Side-chain preferences of a minibinder modelled against alpha-amylase

The starting design is a 73-residue minibinder that rests its first strand and first helix against an alpha-amylase from Protostomia. The target sequence may represent just one domain of the enzyme.

Target: MFRLILCLTAVVTLALAYKNPHYASGRTTMVHLFEWKWDDIASECERFLGPRGYGGIQISPPNENLAIWSRQRPWWERYQPISYRLVTRSGNEQQFANMVRRCNAAGVRIYVDAIINHMTGTWNENTGTGGSTANFGNWHYPGVPYGRNDFNWPQCVIQNHDYGCCADRVRNCELSGLKDLNQGTEYVRQMIVNYMNHLIGLGVAGFRY

Starting design: MRRRRRRVIIFEFNKDDIEEGKRFAKDLMKYRGVDLRFDDDDDDLTAYVEGNADVYIFKDDDGNYYLVIIVYE

Computed backbone of the complex, before any changes:
Amino acid sequence: MFRLILCLTAVVTLALAYKNPHYASGRTTMVHLFEWKWDDIASECERFLGPRGYGGIQISPPNENLAIWSRQRPWWERYQPISYRLVTRSGNEQQFANMVRRCNAAGVRIYVDAIINHMTGTWNENTGTGGSTANFGNWHYPGVPYGRNDFNWPQCVIQNHDYGCCADRVRNCELSGLKDLNQGTEYVRQMIVNYMNHLIGLGVAGFRY
Amino acid sequence: MRRRRRRVIIFEFNKDDIEEGKRFAKDLMKYRGVDLRFDDDDDDLTAYVEGNADVYIFKDDDGNYYLVIIVYE
């Protein structure tokens, strides 16, 4: 029993250490192919980056984000996660896995922009790039799932002398910013680790935070 | 004429190896039909492009450079 427990702990530790980025020999500069489709990145790895000895690229966040139509689908919508499913305007999970495999075969490592500290703000839109919905008033992200207990309360200064201040101030803090994940809970950490381990299982070399 | 395909490419230069960063960026951009040139006589790095592209360069507080190139296709 002790040796089995130590082996599982050692495997998890080695997996976390393996997540640290390493460039291929002689390759030191990072390039970000900003908002590229996965199929286009795969072709770039094979036709140019690999043959020229460039060892690593950063990609846009691969997980489902809120589609913000009122702002004409801006680039920054990708930094408002609605689930960890691999469906964005860059492509689906099959296309993502194919891109990672082809880039690795060409000697080009993939580094993911990992958005793990928050979900969305509050918007009239409520549907992500893969069809997941959310209820922002209830802090409910069924695509994960996350609920209200998975988030930090907004930090507000509450004074004892104000009859209505606590409820109003808490609500104002929630409405003004991105919904901050409580990484202090085991559940939130487990969901994040599952997401990152899924990406590592597909061959991702590391993460940018 | 209505829709222009554009590619955005961002280079992050290691502050301790800027010459490798310049070489890499020039090579990738030349492959895409864009001539990229730098001027770094002073303490700052500036960048210029010839071709169907725009370039922007930023320096962070740690002295690292970020080069943003928009290539129009």

All structures and binding effects described here are computed, and none has been measured. Target residues are labelled as such; all others belong to the binder.

The binder's strand pairs with the target backbone, Val8, Ile10 and Glu12 hydrogen-bonding to target Phe34, His32 and Met30, respectively. Its helix sets Phe24, Leu28 and Tyr31 against a hydrophobic patch around target Val31, Phe48 and Tyr54, and salt bridges flank these contacts. Each mutant is made from, and compared with, the best design so far, called the baseline.

1. The first mutant combines Val8Leu, Ile10Phe and Phe24Trp. Val8 and Ile10 lie against target Phe34, while Phe24 touches target Thr29, Val31 and Tyr54. Computed binding goes down sharply, and no reliable pose emerges. All three side chains grow, so crowding is plausible, although no single replacement can be blamed.

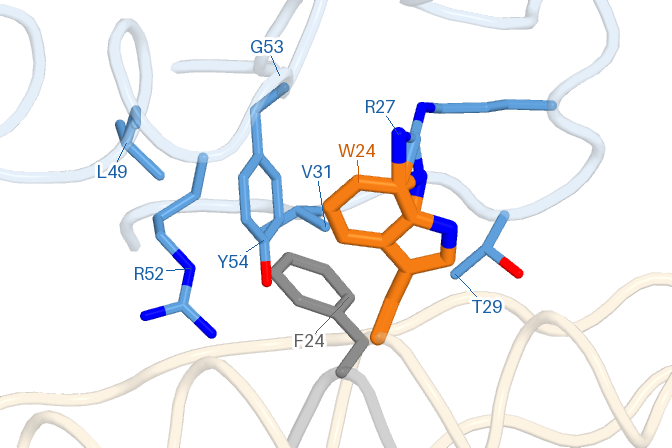
Phe24Trp near target Thr29, Val31 and Tyr54, with the old side chain in gray, the new one in orange and target residues in blue. Throughout, dashed lines are the polar contacts of just the one model drawn; some don't hold up in repeat predictions, and the text doesn't count them.

2. Arg7Tyr and Arg32Val replace two arginines that touch target Trp36 and form salt bridges with target Asp40 and Glu44, respectively. This mutant is expected to be a much weaker binder. It cannot be placed with confidence. Losing both charge pairs together may be responsible, though their separate importance is unresolved.

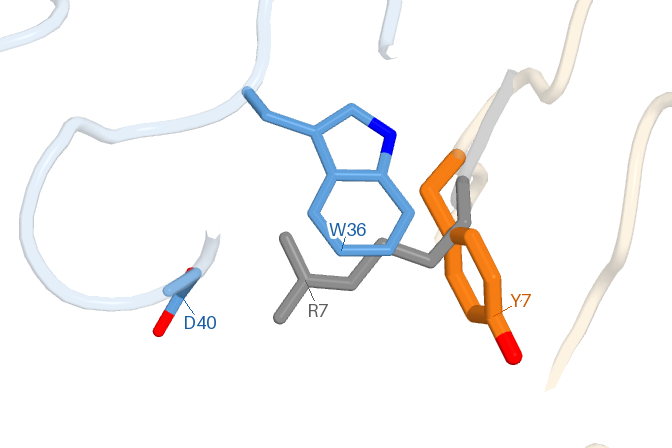
Arg7Tyr, laid onto the baseline pose, beside target Trp36 and Asp40.

3. Arg7Gln alters the same partner of target Asp40, while Glu20Asp shortens a helix residue that hydrogen-bonds to target Thr28 and Thr29. The result is a large fall in computed binding. With no dependable pose, contacts cannot explain why two fairly mild replacements cost so much.

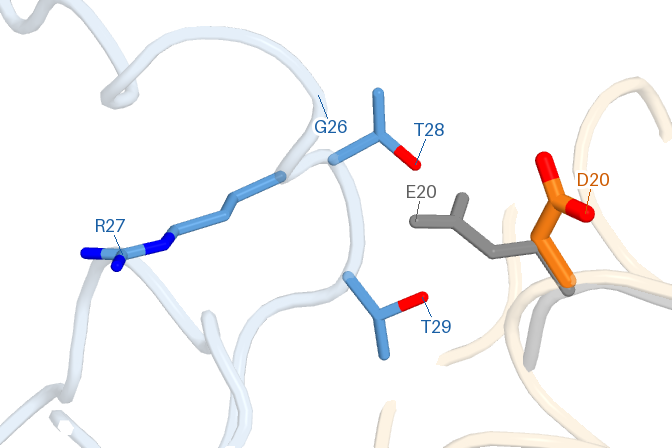
Glu20Asp, laid onto the baseline pose, near target Arg27, Thr28 and Thr29.

4. Ile9Phe enlarges a strand residue touching target Leu33 and Trp36, and Leu28Tyr and Tyr31Arg change two neighbours of target Phe48. Computed binding is essentially unchanged, and the baseline stays. In a shifted pose, Phe9 also reaches target Val31, while Tyr28 covers more of the hydrophobic patch and hydrogen-bonds to target Glu44. However, Arg31 sits near the like-charged target Arg52, which loses its salt bridge with binder Asp27, and hydrogen bonds to target Met30 and Thr28 disappear. Gains and losses may cancel.

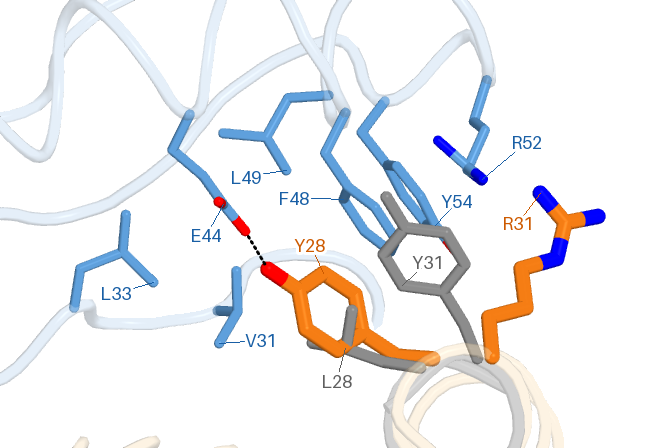
Leu28Tyr and Tyr31Arg near target Glu44, Phe48 and Arg52, with the old binder laid onto the new pose.

5. Glu12Arg, Glu20Ile and Gly51Asp come together. Glu12 forms a salt bridge with target Arg208, Glu20 bonds to target Thr28 and Thr29, and Gly51, in a loop, has no lasting contact. Computed binding drops steeply, leaving no trustworthy pose. Charge repulsion at position 12 and lost hydrogen bonding at position 20 are both plausible causes.

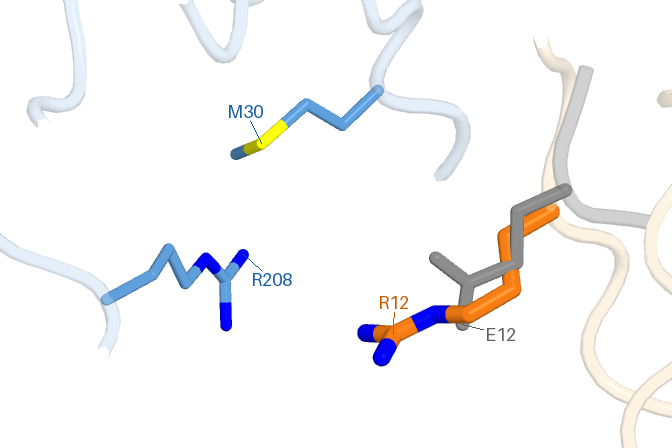
Glu12Arg beside target Met30 and Arg208.

6. Val8Leu and Glu12Gln change strand residues whose side chains meet target Phe34 and Arg208, respectively. The mutant is expected to be a weaker binder. Backbone pairing survives and Leu8 still touches target Phe34, but the salt bridge is gone. That loss, or leucine's lower preference for strands, may explain the decline.

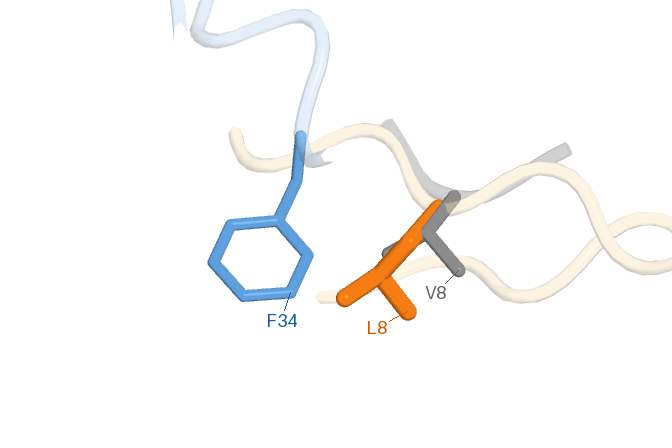
Val8Leu beside target Phe34.

7. Arg7Ile removes the charge next to target Trp36 and Asp40, and Leu28Val shortens a side chain resting on target Phe48. Computed binding goes down heavily, and the binder's position becomes uncertain. Valine has less reach and suits helices poorly, which may compound the loss of the salt bridge.

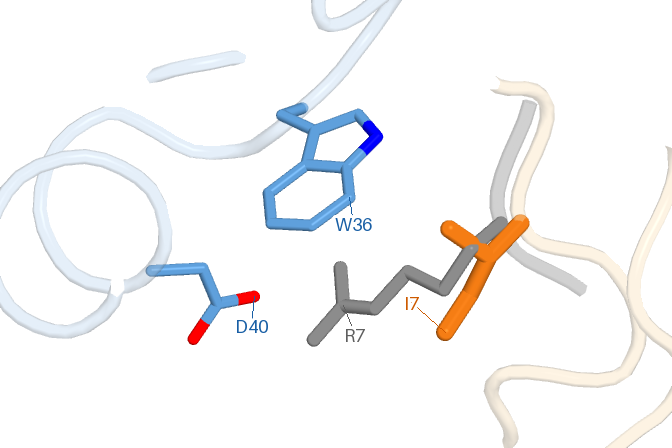
Arg7Ile, laid onto the baseline pose, near target Trp36 and Asp40.

8. Ile9Arg, Phe11Lys and Leu28Trp alter three hydrophobic contacts: Ile9 with target Leu33 and Trp36, Phe11 with target Val31, and Leu28 with target Phe48. A far weaker binder is expected. No convincing complex forms, perhaps because two charges would be buried against a nonpolar surface; the bulky tryptophan could also contribute.

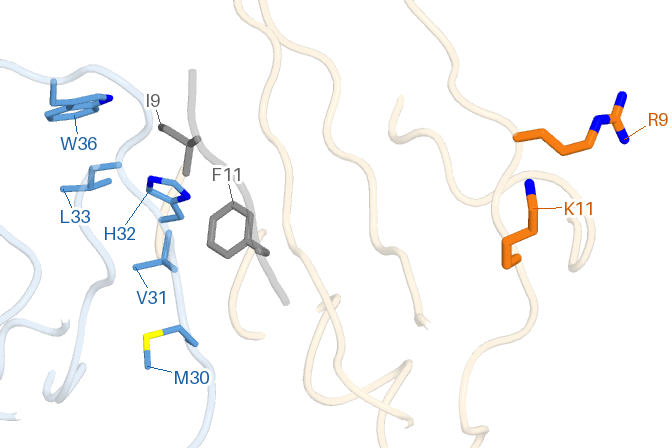
Ile9Arg and Phe11Lys, laid onto the baseline pose, near target Val31, Leu33 and Trp36.

9. The helix receives Glu20Gln, Phe24Arg and Arg32Asp. Glu20 bonds to target Thr28 and Thr29, Phe24 covers target Val31 and Tyr54, and Arg32 pairs with target Glu44. Computed binding goes down by a wide margin. The pose is unresolved, but a charge in the hydrophobic patch and an acid facing target Glu44 are both likely to be unfavourable.

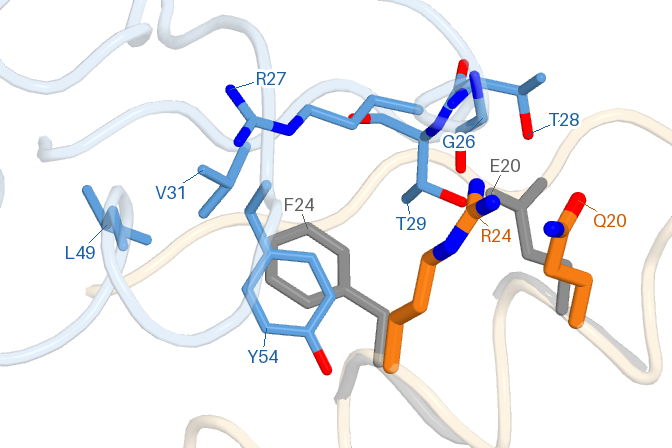
Phe24Arg and Glu20Gln, laid onto the baseline pose, near target Thr28, Thr29, Val31 and Tyr54.

10. Arg5Tyr, Arg7Glu and Arg32Asn replace the arginines that pair with target Asp40 and Glu44. This mutant is expected to bind much more weakly, and it finds no reliable placement. A positive cluster becomes net negative, which probably suits this acidic part of the target poorly.

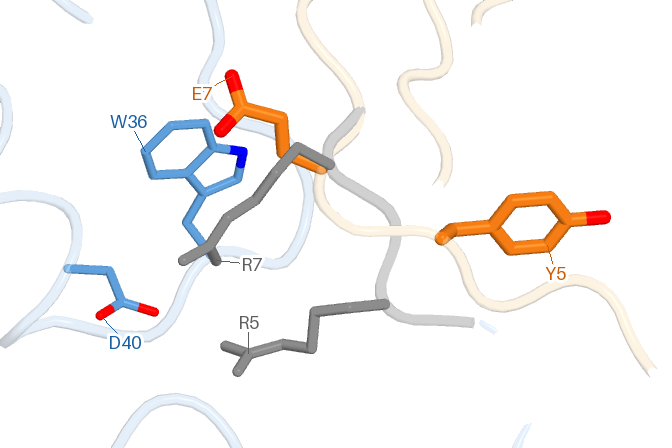
Arg7Glu and Arg5Tyr, laid onto the baseline pose, beside target Trp36 and Asp40.

11. Arg4Glu changes a loop residue with no persistent target contact, and Leu28Met changes one that touches target Phe48. Computed binding goes up substantially, and this mutant becomes the baseline. Met28 retains target Phe48 and also reaches target Glu44, while Glu4 makes no steady contact. The longer, flexible methionine may fit better, though reducing repulsion within the binder's run of arginines could also help.

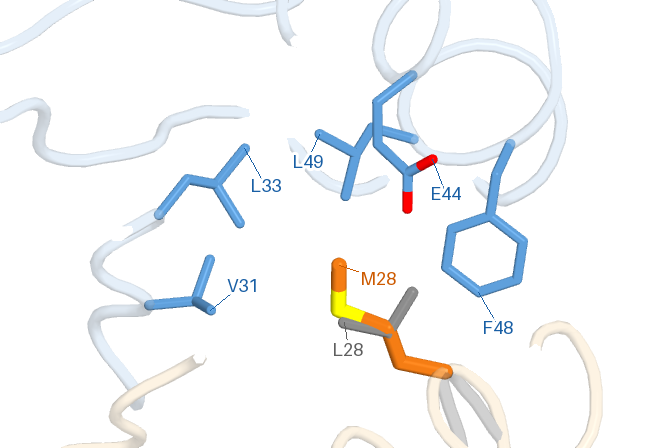
Leu28Met among target Val31, Leu33, Glu44, Phe48 and Leu49.

12. Arg7Tyr, Phe11Val, Ile18Lys and Glu20Asp are combined. In this baseline Arg7 meets target Trp36 and Asp40, Phe11 touches target Thr29 and Val31, Ile18 has no steady partner, and Glu20 engages target Arg27, Thr28 and Thr29. Computed binding goes down. Tyr7 keeps only target Trp36, Val11 merely grazes the surface, and Lys18 finds no partner. Asp20 retains target Arg27 and Thr29, and binder Asn14 and Asp17 gain bonds to target Thr28, but Met28 leaves target Glu44. These mixed changes do not single out a cause.

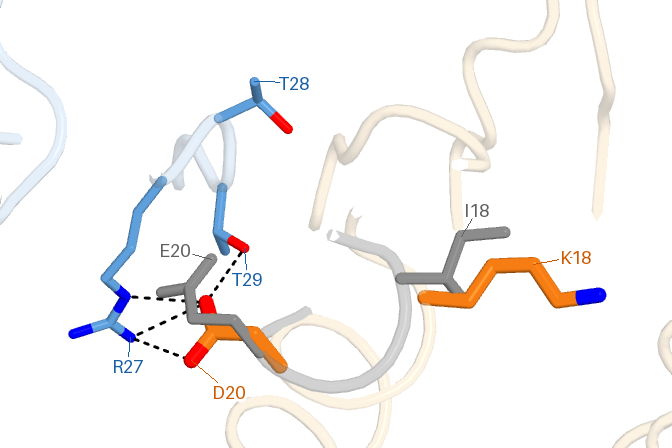
Glu20Asp and Ile18Lys, shown with target Arg27, Thr28 and Thr29.

13. The next mutant carries Arg6Glu, Arg7Tyr, Val8Ile and Met28Tyr. Arg6 lacks a steady contact, Arg7 meets target Trp36 and Asp40, Val8 lies on target Phe34, and Met28 touches target Glu44 and Phe48. It is expected to be a stronger binder, and all four replacements are kept. Tyr28 adds contacts with target Val31, Leu33 and Leu49, and both it and Tyr31 hydrogen-bond to target Glu44. Ile8 preserves the strand pairing, and Tyr7 stays on target Trp36. The helix's gains may outweigh the lost salt bridge, although no replacement is tested alone.

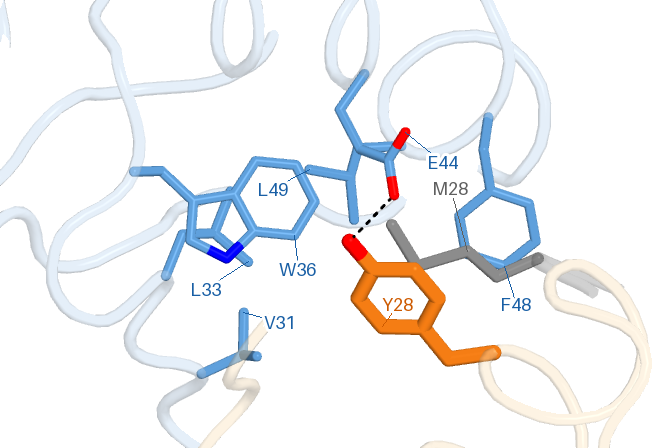
Met28Tyr among target Val31, Leu33, Glu44, Phe48 and Leu49.

14. Phe11Val and Glu20Asp return, now with Met29Leu. Phe11 touches target Val31, Glu20 engages target Arg27 and Thr28, and Met29 has no regular contact. Computed binding goes up, giving a new baseline. Val11 only brushes the target, Asp20 bonds to target Thr29, and Leu29 remains unengaged. Asp17 now meets target Arg27 and Phe24 trades target Thr29 for Phe48, while binder Tyr28 loses target Val31 and Leu33. The contacts do not clearly explain the gain, and the contrast with mutant 12 suggests that the accompanying replacements matter.

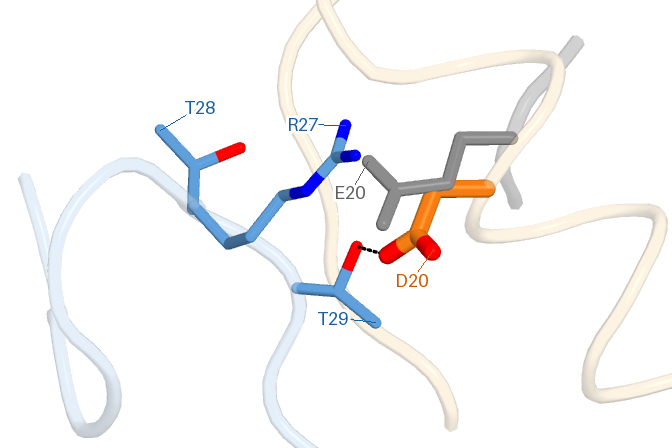
Glu20Asp beside target Arg27, Thr28 and Thr29.

15. Tyr28Asn and Tyr31Lys in the helix accompany Asn64Met and Tyr66Val in the fifth strand. Both helix tyrosines touch target Phe48 and bond to target Glu44; Tyr66 touches target Ala15, and Asn64 has no steady partner. Computed binding falls a long way, with no credible pose. Removing three aromatic rings probably sacrifices packing that the new side chains cannot supply.

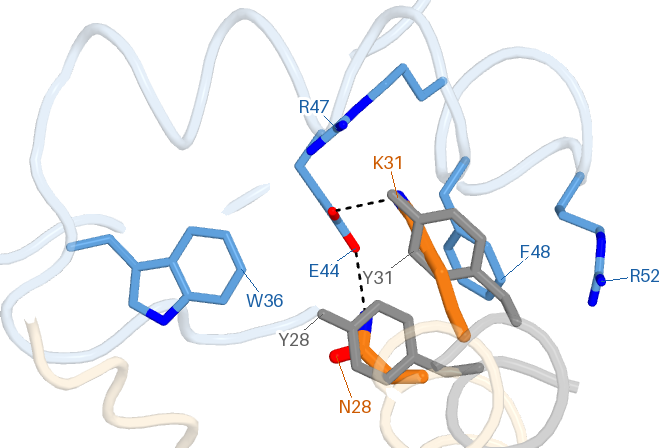
Tyr31Lys and Tyr28Asn near target Glu44, Arg47 and Phe48.

16. Tyr7Leu replaces the ring lying on target Trp36, and Gly21Val adds bulk where the helix skims target Thr29. A weaker binder is expected. Leu7 keeps its contact, but Val21 makes no steady one and the pose moves. Val11 gains target Val31 and Tyr31 gains target Arg47, whereas Glu12 loses its backbone bond to target Met30, and contacts with target Arg27 and Leu49 lapse. Either replacement may be unsettling the strand pairing.

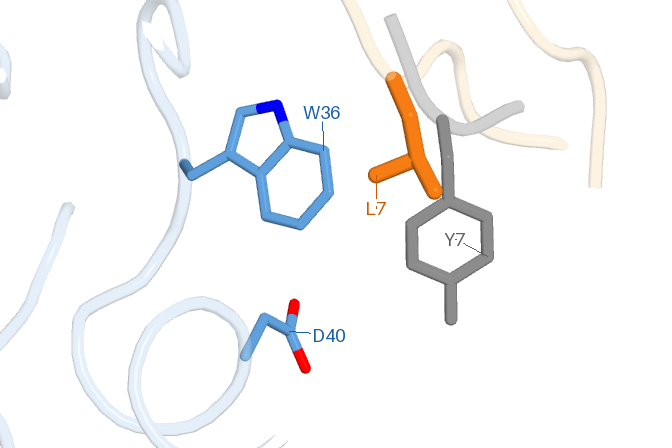
Tyr7Leu beside target Trp36 and Asp40.

The best design is mutant 14, which has a confidently modelled interface and is expected to be a much stronger binder than the start. It carries Arg4Glu, Arg6Glu, Arg7Tyr, Val8Ile, Phe11Val, Glu20Asp, Leu28Tyr and Met29Leu.

Final design: MRREREYIIIVEFNKDDIEDGKRFAKDYLKYRGVDLRFDDDDDDLTAYVEGNADVYIFKDDDGNYYLVIIVYE

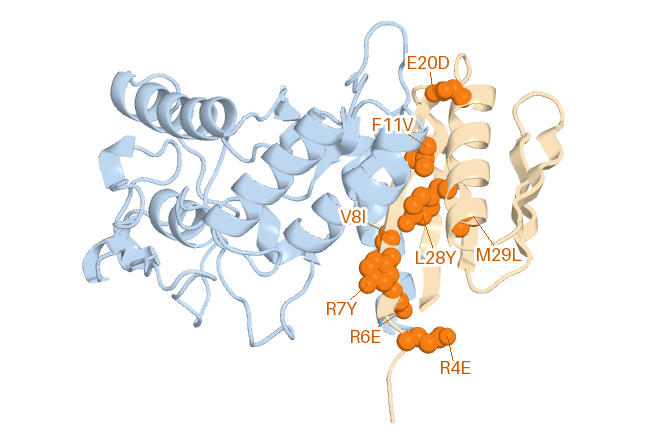
The final complex, with the target in pale blue, the binder in pale orange and side chains that differ from the start as orange spheres.

For this target, the predictions favor a strand paired with target Met30, His32 and Phe34, with branched hydrophobic residues such as isoleucine at binder positions 8 to 10. Tyrosine can serve at position 7, against target Trp36. On the helix, they favor Phe24 in the hydrophobic patch and tyrosines at 28 and 31, whose rings cover target Phe48 while they hydrogen-bond to target Glu44.

Around this core, the favored design matches charges: Arg5 with target Asp40, Arg32 with target Glu44, Asp17 with target Arg27, and Asp27 with target Arg52. Asn14 and Asp20 supply hydrogen bonds to target Thr28 and Thr29. The later strands also lie along the target helix from Leu8 to Leu16, a contact that remains little tested.

The predictions disfavor combinations that put charges at positions 9, 11 or 24, enlarge positions 8, 10 and 24 together, shrink position 28, or replace Glu12 or Arg32. Because every mutant carries several replacements, these preferences are firmer for the combinations than for any one residue.